Sequence changes in a minibinder designed against ribonuclease Z

The target is ribonuclease Z from an unclassified member of the Flavobacteriales, one of a family of enzymes that trim the 3′ ends of precursor tRNAs. The site is an exposed β-sheet edge with its neighbouring loops and a nearby helix.

Target sequence: MSFKLTILGCSSAVPDLDKHPSSQLLNSNENLFLIDCGEGTQLRLRERNINFQRISHVFISHLHGDHFYGLIGLINSMHLLGRKKELHIFSHFELKSIINSQLQVSSTILNYPLFFHEIPKDSEEVIFENDEIIIENILLDHRIHCSGFIFREKKYLRKLEKENIIKYNIPDFYLNKIRSGDDYKSPTGEIIENKQITKKARQANSYAYCSDTRFKKSISKKIGGIDLLYHESTFHEKHKKLAIKTGHSTAFQAASIAKEAQVKCLLLGHFSKRYKDINLLKNEAQKVFKNVILAESGMQLNFKEIIQNN

Starting binder, 67 residues: MDDYKINLLNGEAIYRKSKDGKRFYYTYYFNAILRDKDGEIEKVKRVRYRAPHFRQESAEAYIRRRL

Computed backbone of the complex, before any changes:
């Protein structure tokens, strides 16, 4: 069981042969969450041998084309390839009418249920929860309504060591207490320490996705202490005026958010095509926050390894 | 006995907390198309379905109980 992030695309604006628009796949215990769906996303999934029929939930940060123009194509491909399981779309209100109009004009009745979940435009709330994960929206500052997302795994119980459970003849009704961290107290008064009969579960992980935004200090308060922050760094600080004008951030500003929030690792993406060497952006960020990774298409990040390397 | 095939149309889902705040569930709003054995549309029914998770078999059973 694992928590892994795959970068499908991390380029700004216009797609190119090697520069794919925004899309990410988060795998949490074999649950597949797609985060943005830029043009060509289904091709990037195929390249990595990912069965996109396994995607259950899609989160769209905002309604600029480089973040959602691949979505209708993906929905239709799922239909044509025989999908039956429901799909959940999280977005701002307007996307529902766009997708429904596209289906209507093609006389398409999907063979699977499609559910739209509205992301709040003016509040930060829980937008999704199941037994394993909680997801909240983040209010971002862009030219149109734009949301980030926080993915937080719920705490795991300890794993039973079955050989030792059998060895000490521990009854089934006691096992839930042991999973919660209790020692075993036998009927004769013997105490078996929890560490002798369990081992640690993997650590619960957290991921924050901050797509297109101007520098916004309040983000740091929302995401305190998370394992990985993805933050756009469209520009270098030398182009700060252009970042403000277009609704974007510099690498310095992204690193400032990471430092203030005390995140464990910063992942930079959404790079402007004007930069030939994107290490310029990494070097700028590292003046403020040391643990920086540059996103690239096809990159896979295992959160277990991210934490161990700190 | 009517043995409809059920298609679930596109809809909405709303996240909800229980009154005591200890549990979560969703309210799903969608249309259901009921088809006869030849695939012809016999009825379209508006559905409001509440569950902690969407399960298609449970939603279909709920719809059949209300036919």
């Amino acid at each position: 069981m694992s928590f892994k992030l795959t970068i499908l695309g991390c380029s700004s604006a216009v797609p190119d042969l090697d520069k794919h628009p925004s899309s990410q796949l988060l795998n949490s215990n074999e649950n597949l969450f797609l985060i943005d769906c830029g043009e060509g996303t289904q091709l990037r999934l195929r390249e990595r041998n990912i069965n996109f029929q396994r995607i259950s939930h899609v989160f769209i940060s905002h309604l600029h084309g480089d973040h959602f123009y691949g979505l209708i194509g993906l929905i239709n491909s799922m239909h044509l390839l025989g999908r039956k399981k429901e799909l959940h779309i999280f977005s701002h209100f307007e996307l529902k009418s766009i997708i429904n109009s596209q289906l209507q004009v093609s006389s398409t009745i999907l063979n699977y249920p499609l559910f739209f979940h509205e992301i709040p435009k003016d509040s930060e709330e829980v937008i999704f929860e199941n037994d394993e994960i909680i997801i909240e929206n983040i209010l971002l500052d862009h030219r149109i309504h734009c949301s980030g997302f926080i993915f937080r795994e719920k705490k795991y119980l300890r794993k039973l060591e079955k050989e030792n459970i059998i060895k000490y003849n521990i009854p089934d009704f006691y096992l839930n207490k042991i999973r919660s961290g209790d020692d075993y107290k036998s009927p004769t008064g013997e105490i078996i320490e929890n560490k002798q009969i369990t081992k640690k579960a993997r650590q619960a992980n957290s991921y924050a996705y901050c797509s297109d935004t101007r520098f916004k200090k309040s983000i740091s308060k929302k995401i305190g202490g998370i394992d990985l922050l993805y933050h756009e760094s469209t520009f270098h600080e030398k182009h700060k005026k252009l970042a403000i004008k277009t609704g974007h951030s510099t690498a310095f500003q992204a690193a400032s958010i990471a430092k203030e929030a005390q995140v464990k690792c910063l992942l930079l993406g959404h790079f402007s095509k004007r930069y030939k060497d994107i290490n310029l952006l990494k070097n700028e960020a590292q003046k403020v926050f040391k643990n920086v990774i540059l996103a690239e298409s096809g990159m896979q990040l295992n959160f277990k390894e991210i934490i161990q390397n700190n | 006995m009517d043995d409809y095939k059920i298609n679930l149309l596109n809809g909405e889902a709303i996240y909800r907390k229980s009154k005591d705040g200890k549990r979560f569930y969703y309210t799903y709003y969608f249309n259901a198309i009921l088809r006869d054995k030849d695939g012809e549309i016999e009825k379209v029914k508006r559905v409001r379905y509440r569950a902690p998770h969407f399960r298609q078999e449970s939603a279909e059973a709920y719809i059949r109980r209300r036919l």

All structures and changes in binding described here come from computation, not experiment. Each mutant is compared with the parent sequence, the best design up to that point, and every replacement is in the binder.

In the starting model, binder Gly11 and Ala13 form backbone hydrogen bonds with the target strand carrying Leu114 and Phe116. Binder Leu8, Tyr28, Phe30 and Phe54 cover target Pro113 and Phe115, while binder Tyr15, Lys17, Phe24 and Tyr26 gather around target Glu129.

When introduced together, glycine 11 to tyrosine, glutamate 12 to arginine and alanine 13 to serine greatly impair predicted binding. No reliable complex emerges. A bulky residue at position 11 may disturb the backbone pairing, and arginine may repel target Lys96, formerly the glutamate's salt-bridge partner.

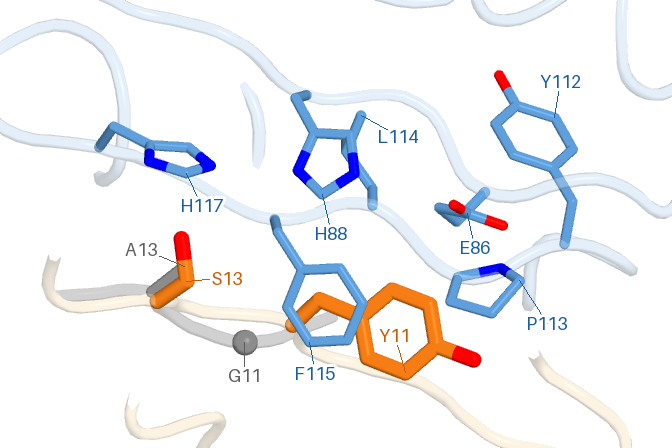
Glycine 11 to tyrosine and alanine 13 to serine, overlaid on the parent pose near target Leu114, Phe115 and His117, with old side chains gray, new ones orange and target residues blue. Throughout, dashed lines are the polar contacts of just the one model drawn; the text goes by what most predictions agree on, which may be fewer bonds.

With glutamate 12 to tyrosine, lysine 17 to leucine and tyrosine 26 to lysine, binding is expected to fall sharply. The binder cannot be placed with confidence. The replacements remove salt bridges to target Lys96 and Glu129 and a ring lying against target His117 and Phe128, and any of these losses could contribute.

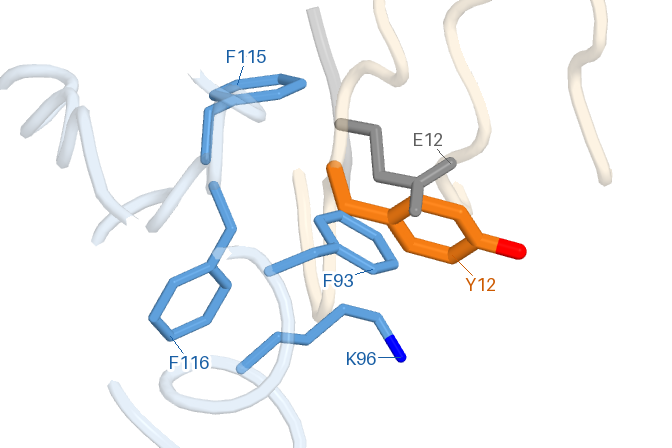
Glutamate 12 to tyrosine, with target Phe93, Lys96, Phe115 and Phe116.

Consider leucine 8 to isoleucine, leucine 9 to glycine and phenylalanine 54 to tryptophan, which make modelled binding much worse. Position 8 still meets target Pro113, but the binder shifts, and residue 54 leaves target Glu86, Pro113 and Phe115 to graze Phe128 and Glu129. The larger ring may fit poorly, and glycine may loosen the first strand.

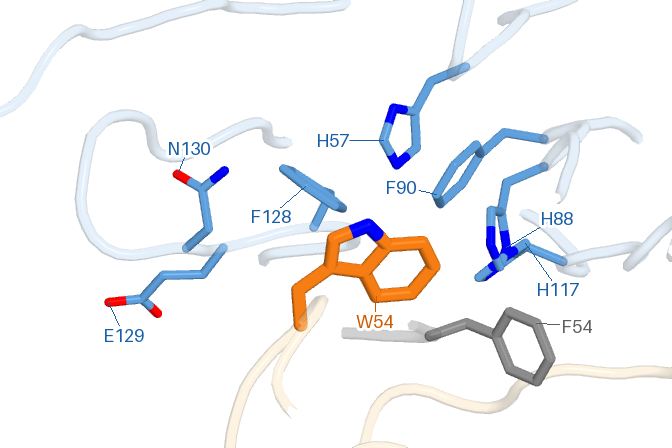
Phenylalanine 54 to tryptophan, with the parent overlaid on the new pose near target Phe128 and Glu129.

In combination, glutamate 12 to lysine, histidine 53 to asparagine and phenylalanine 54 to proline severely impair predicted binding. The docking becomes uncertain. Charge reversal beside target Lys96 and loss of the ring against Phe115 are plausible causes, and the histidine's contact with target Asn130 may also matter.

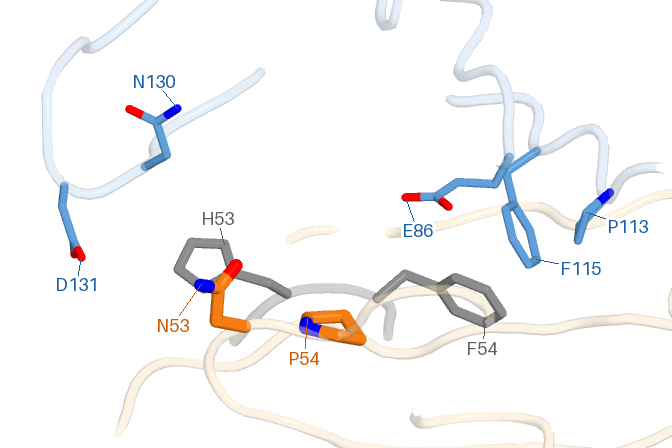
Phenylalanine 54 to proline and histidine 53 to asparagine, overlaid on the parent pose near target Phe115 and Asn130.

For leucine 9 to arginine alone, binding is expected to drop far below that of the parent sequence. The leucine only brushes target Ile109, yet the mutant has no dependable placement. The contacts do not explain so large an effect.

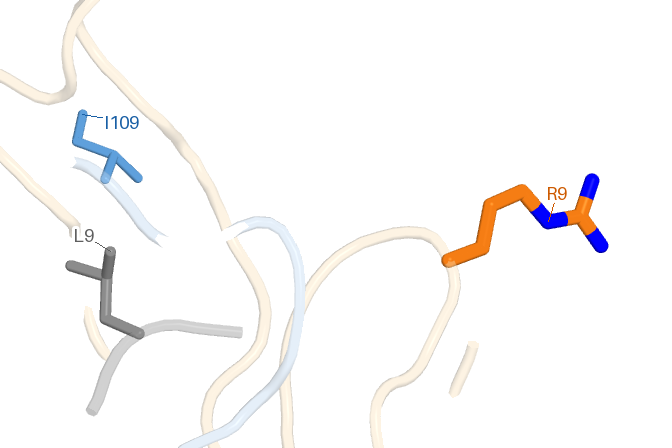
Leucine 9 to arginine, overlaid on the parent pose beside target Ile109.

Consider asparagine 10 to methionine, glutamate 12 to valine and arginine 35 to phenylalanine, which leave predicted binding about the same. Methionine trades a hydrogen bond to target Asn100 for packing against Asn100 and Phe116, valine touches target Lys96, and residue 35 makes no lasting contact. The Lys96 salt bridge thus appears dispensable, at least in this combination. The replacements are not kept.

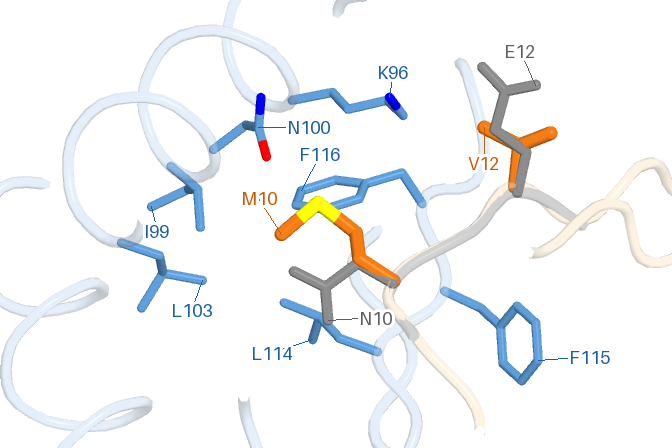
Asparagine 10 to methionine and glutamate 12 to valine, with target Lys96, Asn100 and Phe116.

Introduced alone, phenylalanine 30 to asparagine greatly impairs modelled binding. The parent's ring rests on target Phe115, and without it no convincing complex forms. A small polar amide probably cannot substitute for this aromatic packing.

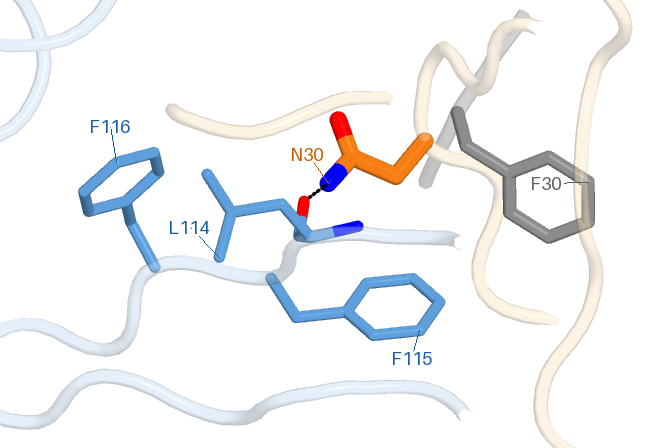
Phenylalanine 30 to asparagine, with target Leu114, Phe115 and Phe116.

With asparagine 7 to glutamine, binding is expected to increase. Asparagine has no stable target contact, whereas glutamine, one methylene longer, just reaches target Ile109 and Leu110. Binder Asn10 also gains a hydrogen bond to the backbone of target Leu114, so the benefit may be partly indirect. This mutant becomes the parent sequence.

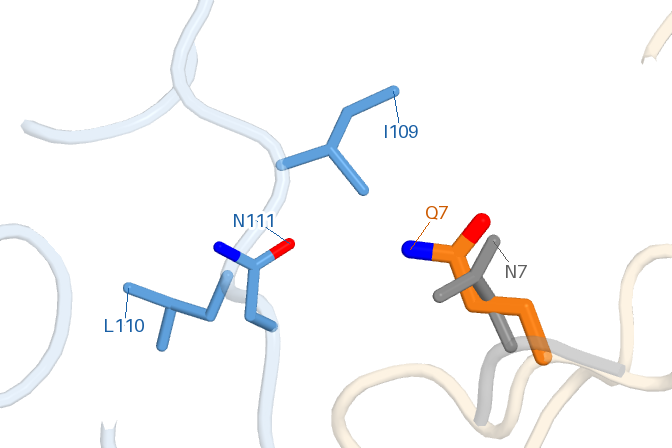
Asparagine 7 to glutamine, with target Ile109, Leu110 and Asn111.

Consider leucine 8 to histidine, tyrosine 15 to phenylalanine and phenylalanine 24 to proline, which greatly worsen predicted binding. The binder slides toward target Phe93, Glu118 and Glu125. Position 8 loses target Pro113 and binder Tyr26 loses target His117 and Phe128, and the new contacts apparently do not compensate.

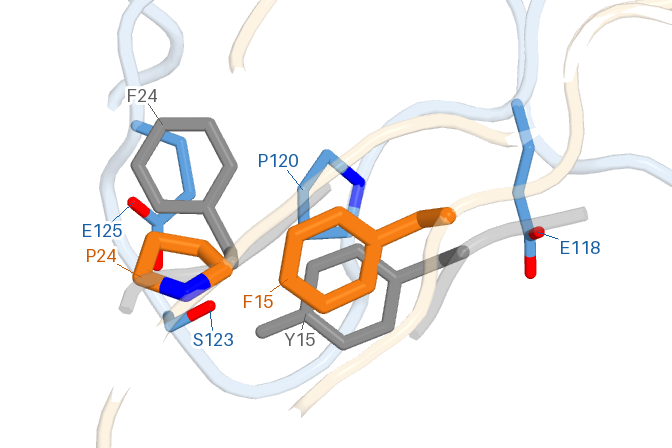
Tyrosine 15 to phenylalanine and phenylalanine 24 to proline, with the parent overlaid on the new pose near target Glu118, Pro120 and Glu125.

When introduced together, asparagine 10 to glycine, phenylalanine 24 to tyrosine and threonine 27 to isoleucine improve predicted binding. Tyrosine keeps the ring contacts with target Glu129 and Asn130 and adds hydrogen bonds to the backbone and side chain of Asp131. Glycine gives up the hydrogen bond to target Leu114, and residue 27 has no steady contact in either form. The new hydroxyl is a likely contributor, although its effect is not isolated. All three replacements join the parent sequence.

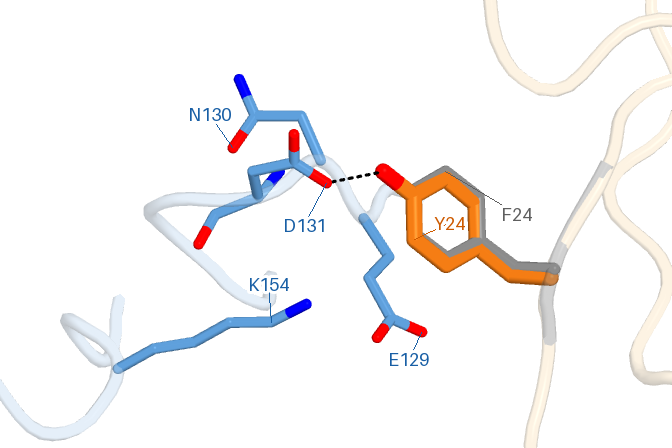
Phenylalanine 24 to tyrosine, with target Glu129, Asn130, Asp131 and Lys154.

With leucine 8 to histidine, lysine 17 to arginine and tyrosine 24 to proline, binding is expected to decrease steeply. Histidine still meets target Pro113 and arginine keeps the salt bridge to target Glu129, but proline loses target Asn130 and Asp131. Lacking a backbone NH, it may also distort its strand.

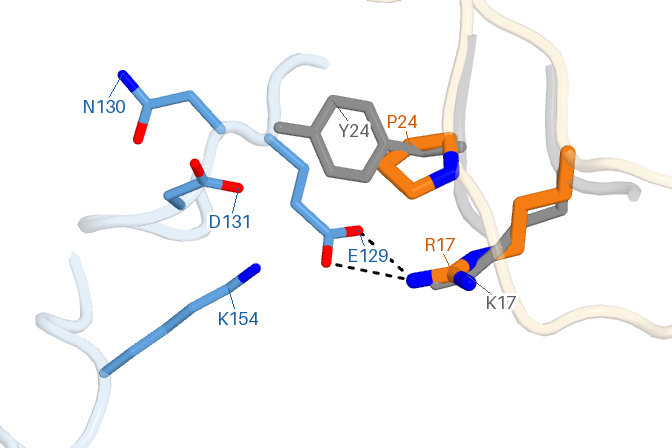
Tyrosine 24 to proline and lysine 17 to arginine, with target Glu129, Asn130 and Asp131.

Consider leucine 8 to histidine by itself, which makes modelled binding far worse. The binder finds no well-defined position, suggesting that target Pro113 needs a nonpolar partner. This replacement may also have contributed to the losses in both earlier mutants containing it.

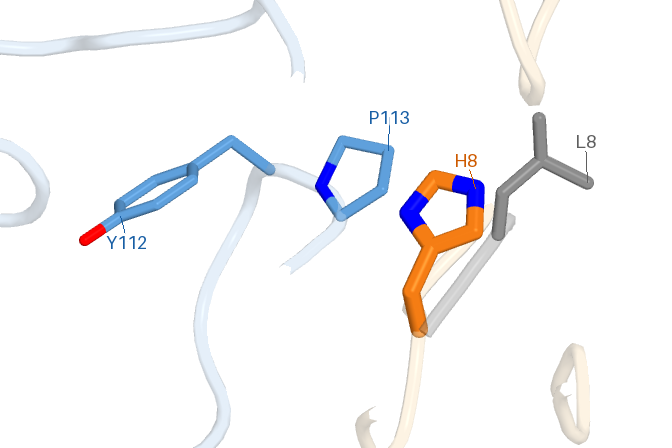
Leucine 8 to histidine, with target Tyr112 and Pro113.

Introduced jointly, tyrosine 15 to aspartate, tyrosine 24 to glutamine and phenylalanine 54 to leucine strongly impair predicted binding. No trustworthy arrangement remains. Aromatic packing is removed at both the Phe115 and Glu129 patches of the target, and aspartate may repel Glu129, but these effects cannot be separated.

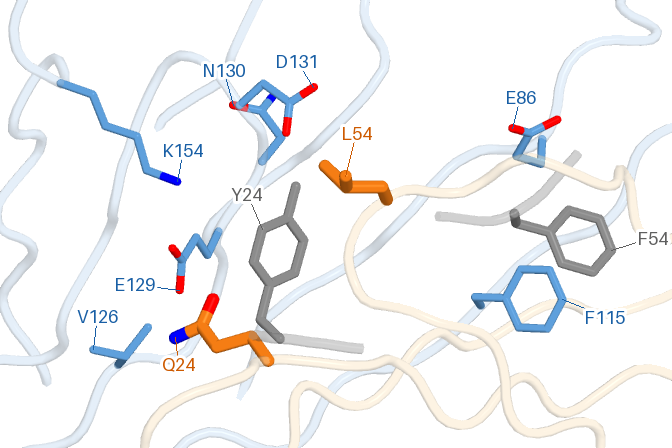
Tyrosine 24 to glutamine and phenylalanine 54 to leucine, overlaid on the parent pose near target Glu86, Phe115, Glu129 and Asp131.

For lysine 17 to arginine, tyrosine 28 to arginine and phenylalanine 30 to asparagine, binding is expected to fall greatly. Two rings that cover target Phe115 become polar side chains, and the complex is poorly defined. Given its earlier effect alone, the replacement at position 30 could suffice.

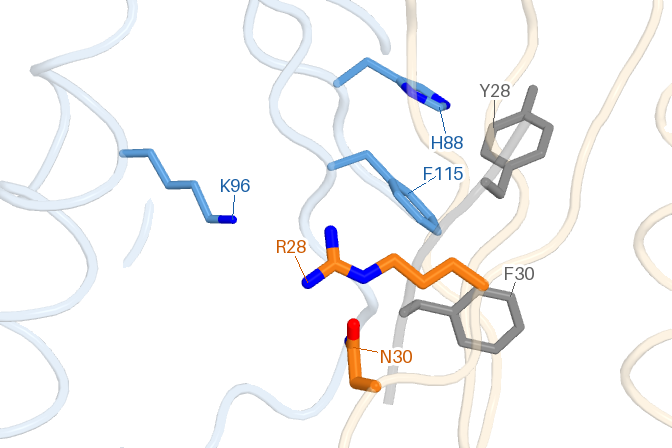
Tyrosine 28 to arginine and phenylalanine 30 to asparagine, overlaid on the parent pose near target His88, Lys96 and Phe115.

Consider tyrosine 15 to phenylalanine, which leaves modelled binding essentially unchanged. The hydrogen bond to target Glu129 disappears, while the ring lies along target Val126 to Glu129. Packing seems to matter more here than the hydroxyl. The parent sequence is retained.

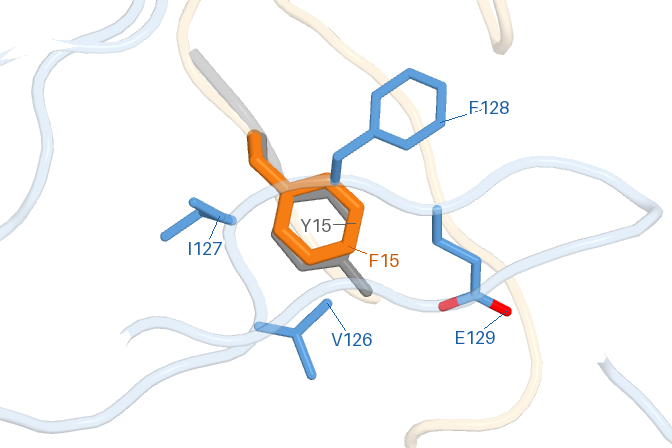
Tyrosine 15 to phenylalanine, with target Val126, Ile127, Phe128 and Glu129.

When introduced into this binder, glycine 10 to proline has little effect on predicted binding. Proline sits against target Leu114, which glycine only skims, and binder Gln7 and Phe54 gain packing with target Ile109 and Pro113, respectively. Binder Gln56, however, loses hydrogen bonds to target Lys84 and Glu86, perhaps cancelling the gains. Glycine is kept.

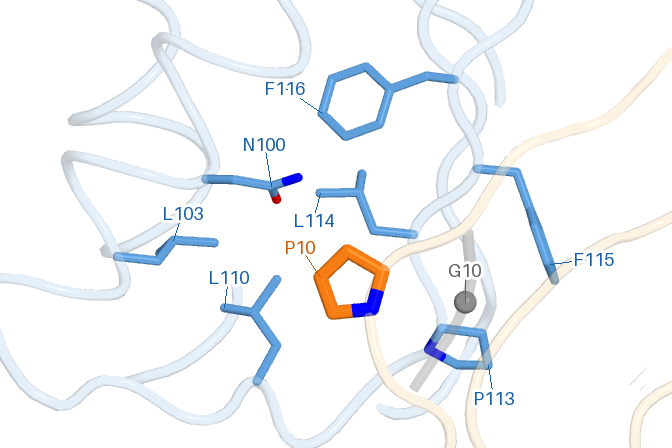
Glycine 10 to proline, with target Pro113, Leu114, Phe115 and Phe116.

With lysine 17 to arginine alone, binding is expected to stay about level with the parent sequence. Either cation forms the salt bridge to target Glu129, so the earlier losses involving this arginine probably arise from the accompanying replacements. Lysine is kept.

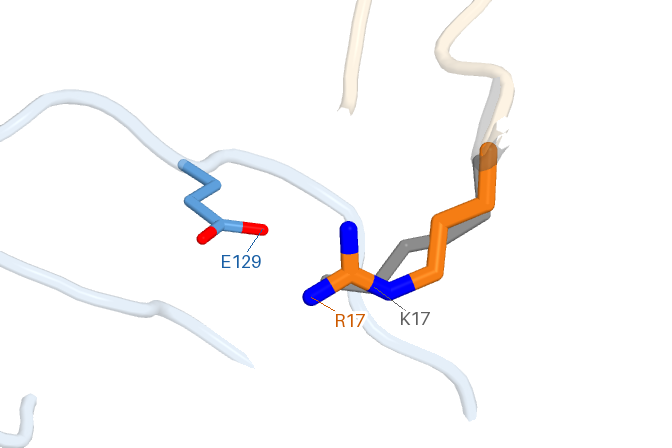
Lysine 17 to arginine, with target Glu129.

The best design overall carries asparagine 7 to glutamine, asparagine 10 to glycine, phenylalanine 24 to tyrosine and threonine 27 to isoleucine. Its interface is confidently modelled, and it is predicted to bind far better than the starting binder.

Final sequence: MDDYKIQLLGGEAIYRKSKDGKRYYYIYYFNAILRDKDGEIEKVKRVRYRAPHFRQESAEAYIRRRL

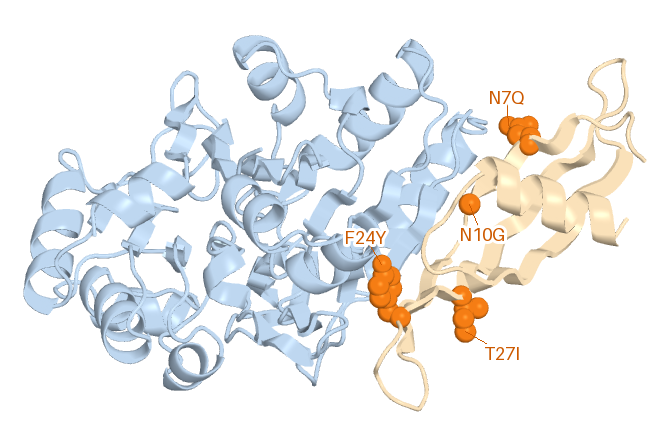
The whole final complex, with the target pale blue, the binder pale orange and side chains that differ from the start as orange spheres.

The predictions favor a binder that pairs its backbone with target Leu114 and Phe116 through small residues at positions 11 and 13. They favor covering target Pro113 and Phe115 with leucine at position 8 and aromatic rings at 28, 30 and 54, with the clearest evidence at 8 and 30. Around target Glu129, they favor either phenylalanine or tyrosine at 15, lysine or arginine at 17, and tyrosines at 24 and 26, the former reaching target Asp131. Glutamine is preferred at 7, where it hydrogen bonds to the backbone of target Leu110 in the final model, and position 10 tolerates several side chains. The predictions argue against histidine at 8, arginine at 9 and asparagine at 30 and, from combined replacements only, against positive charge at 12, proline at 24 and removal of the other interface rings.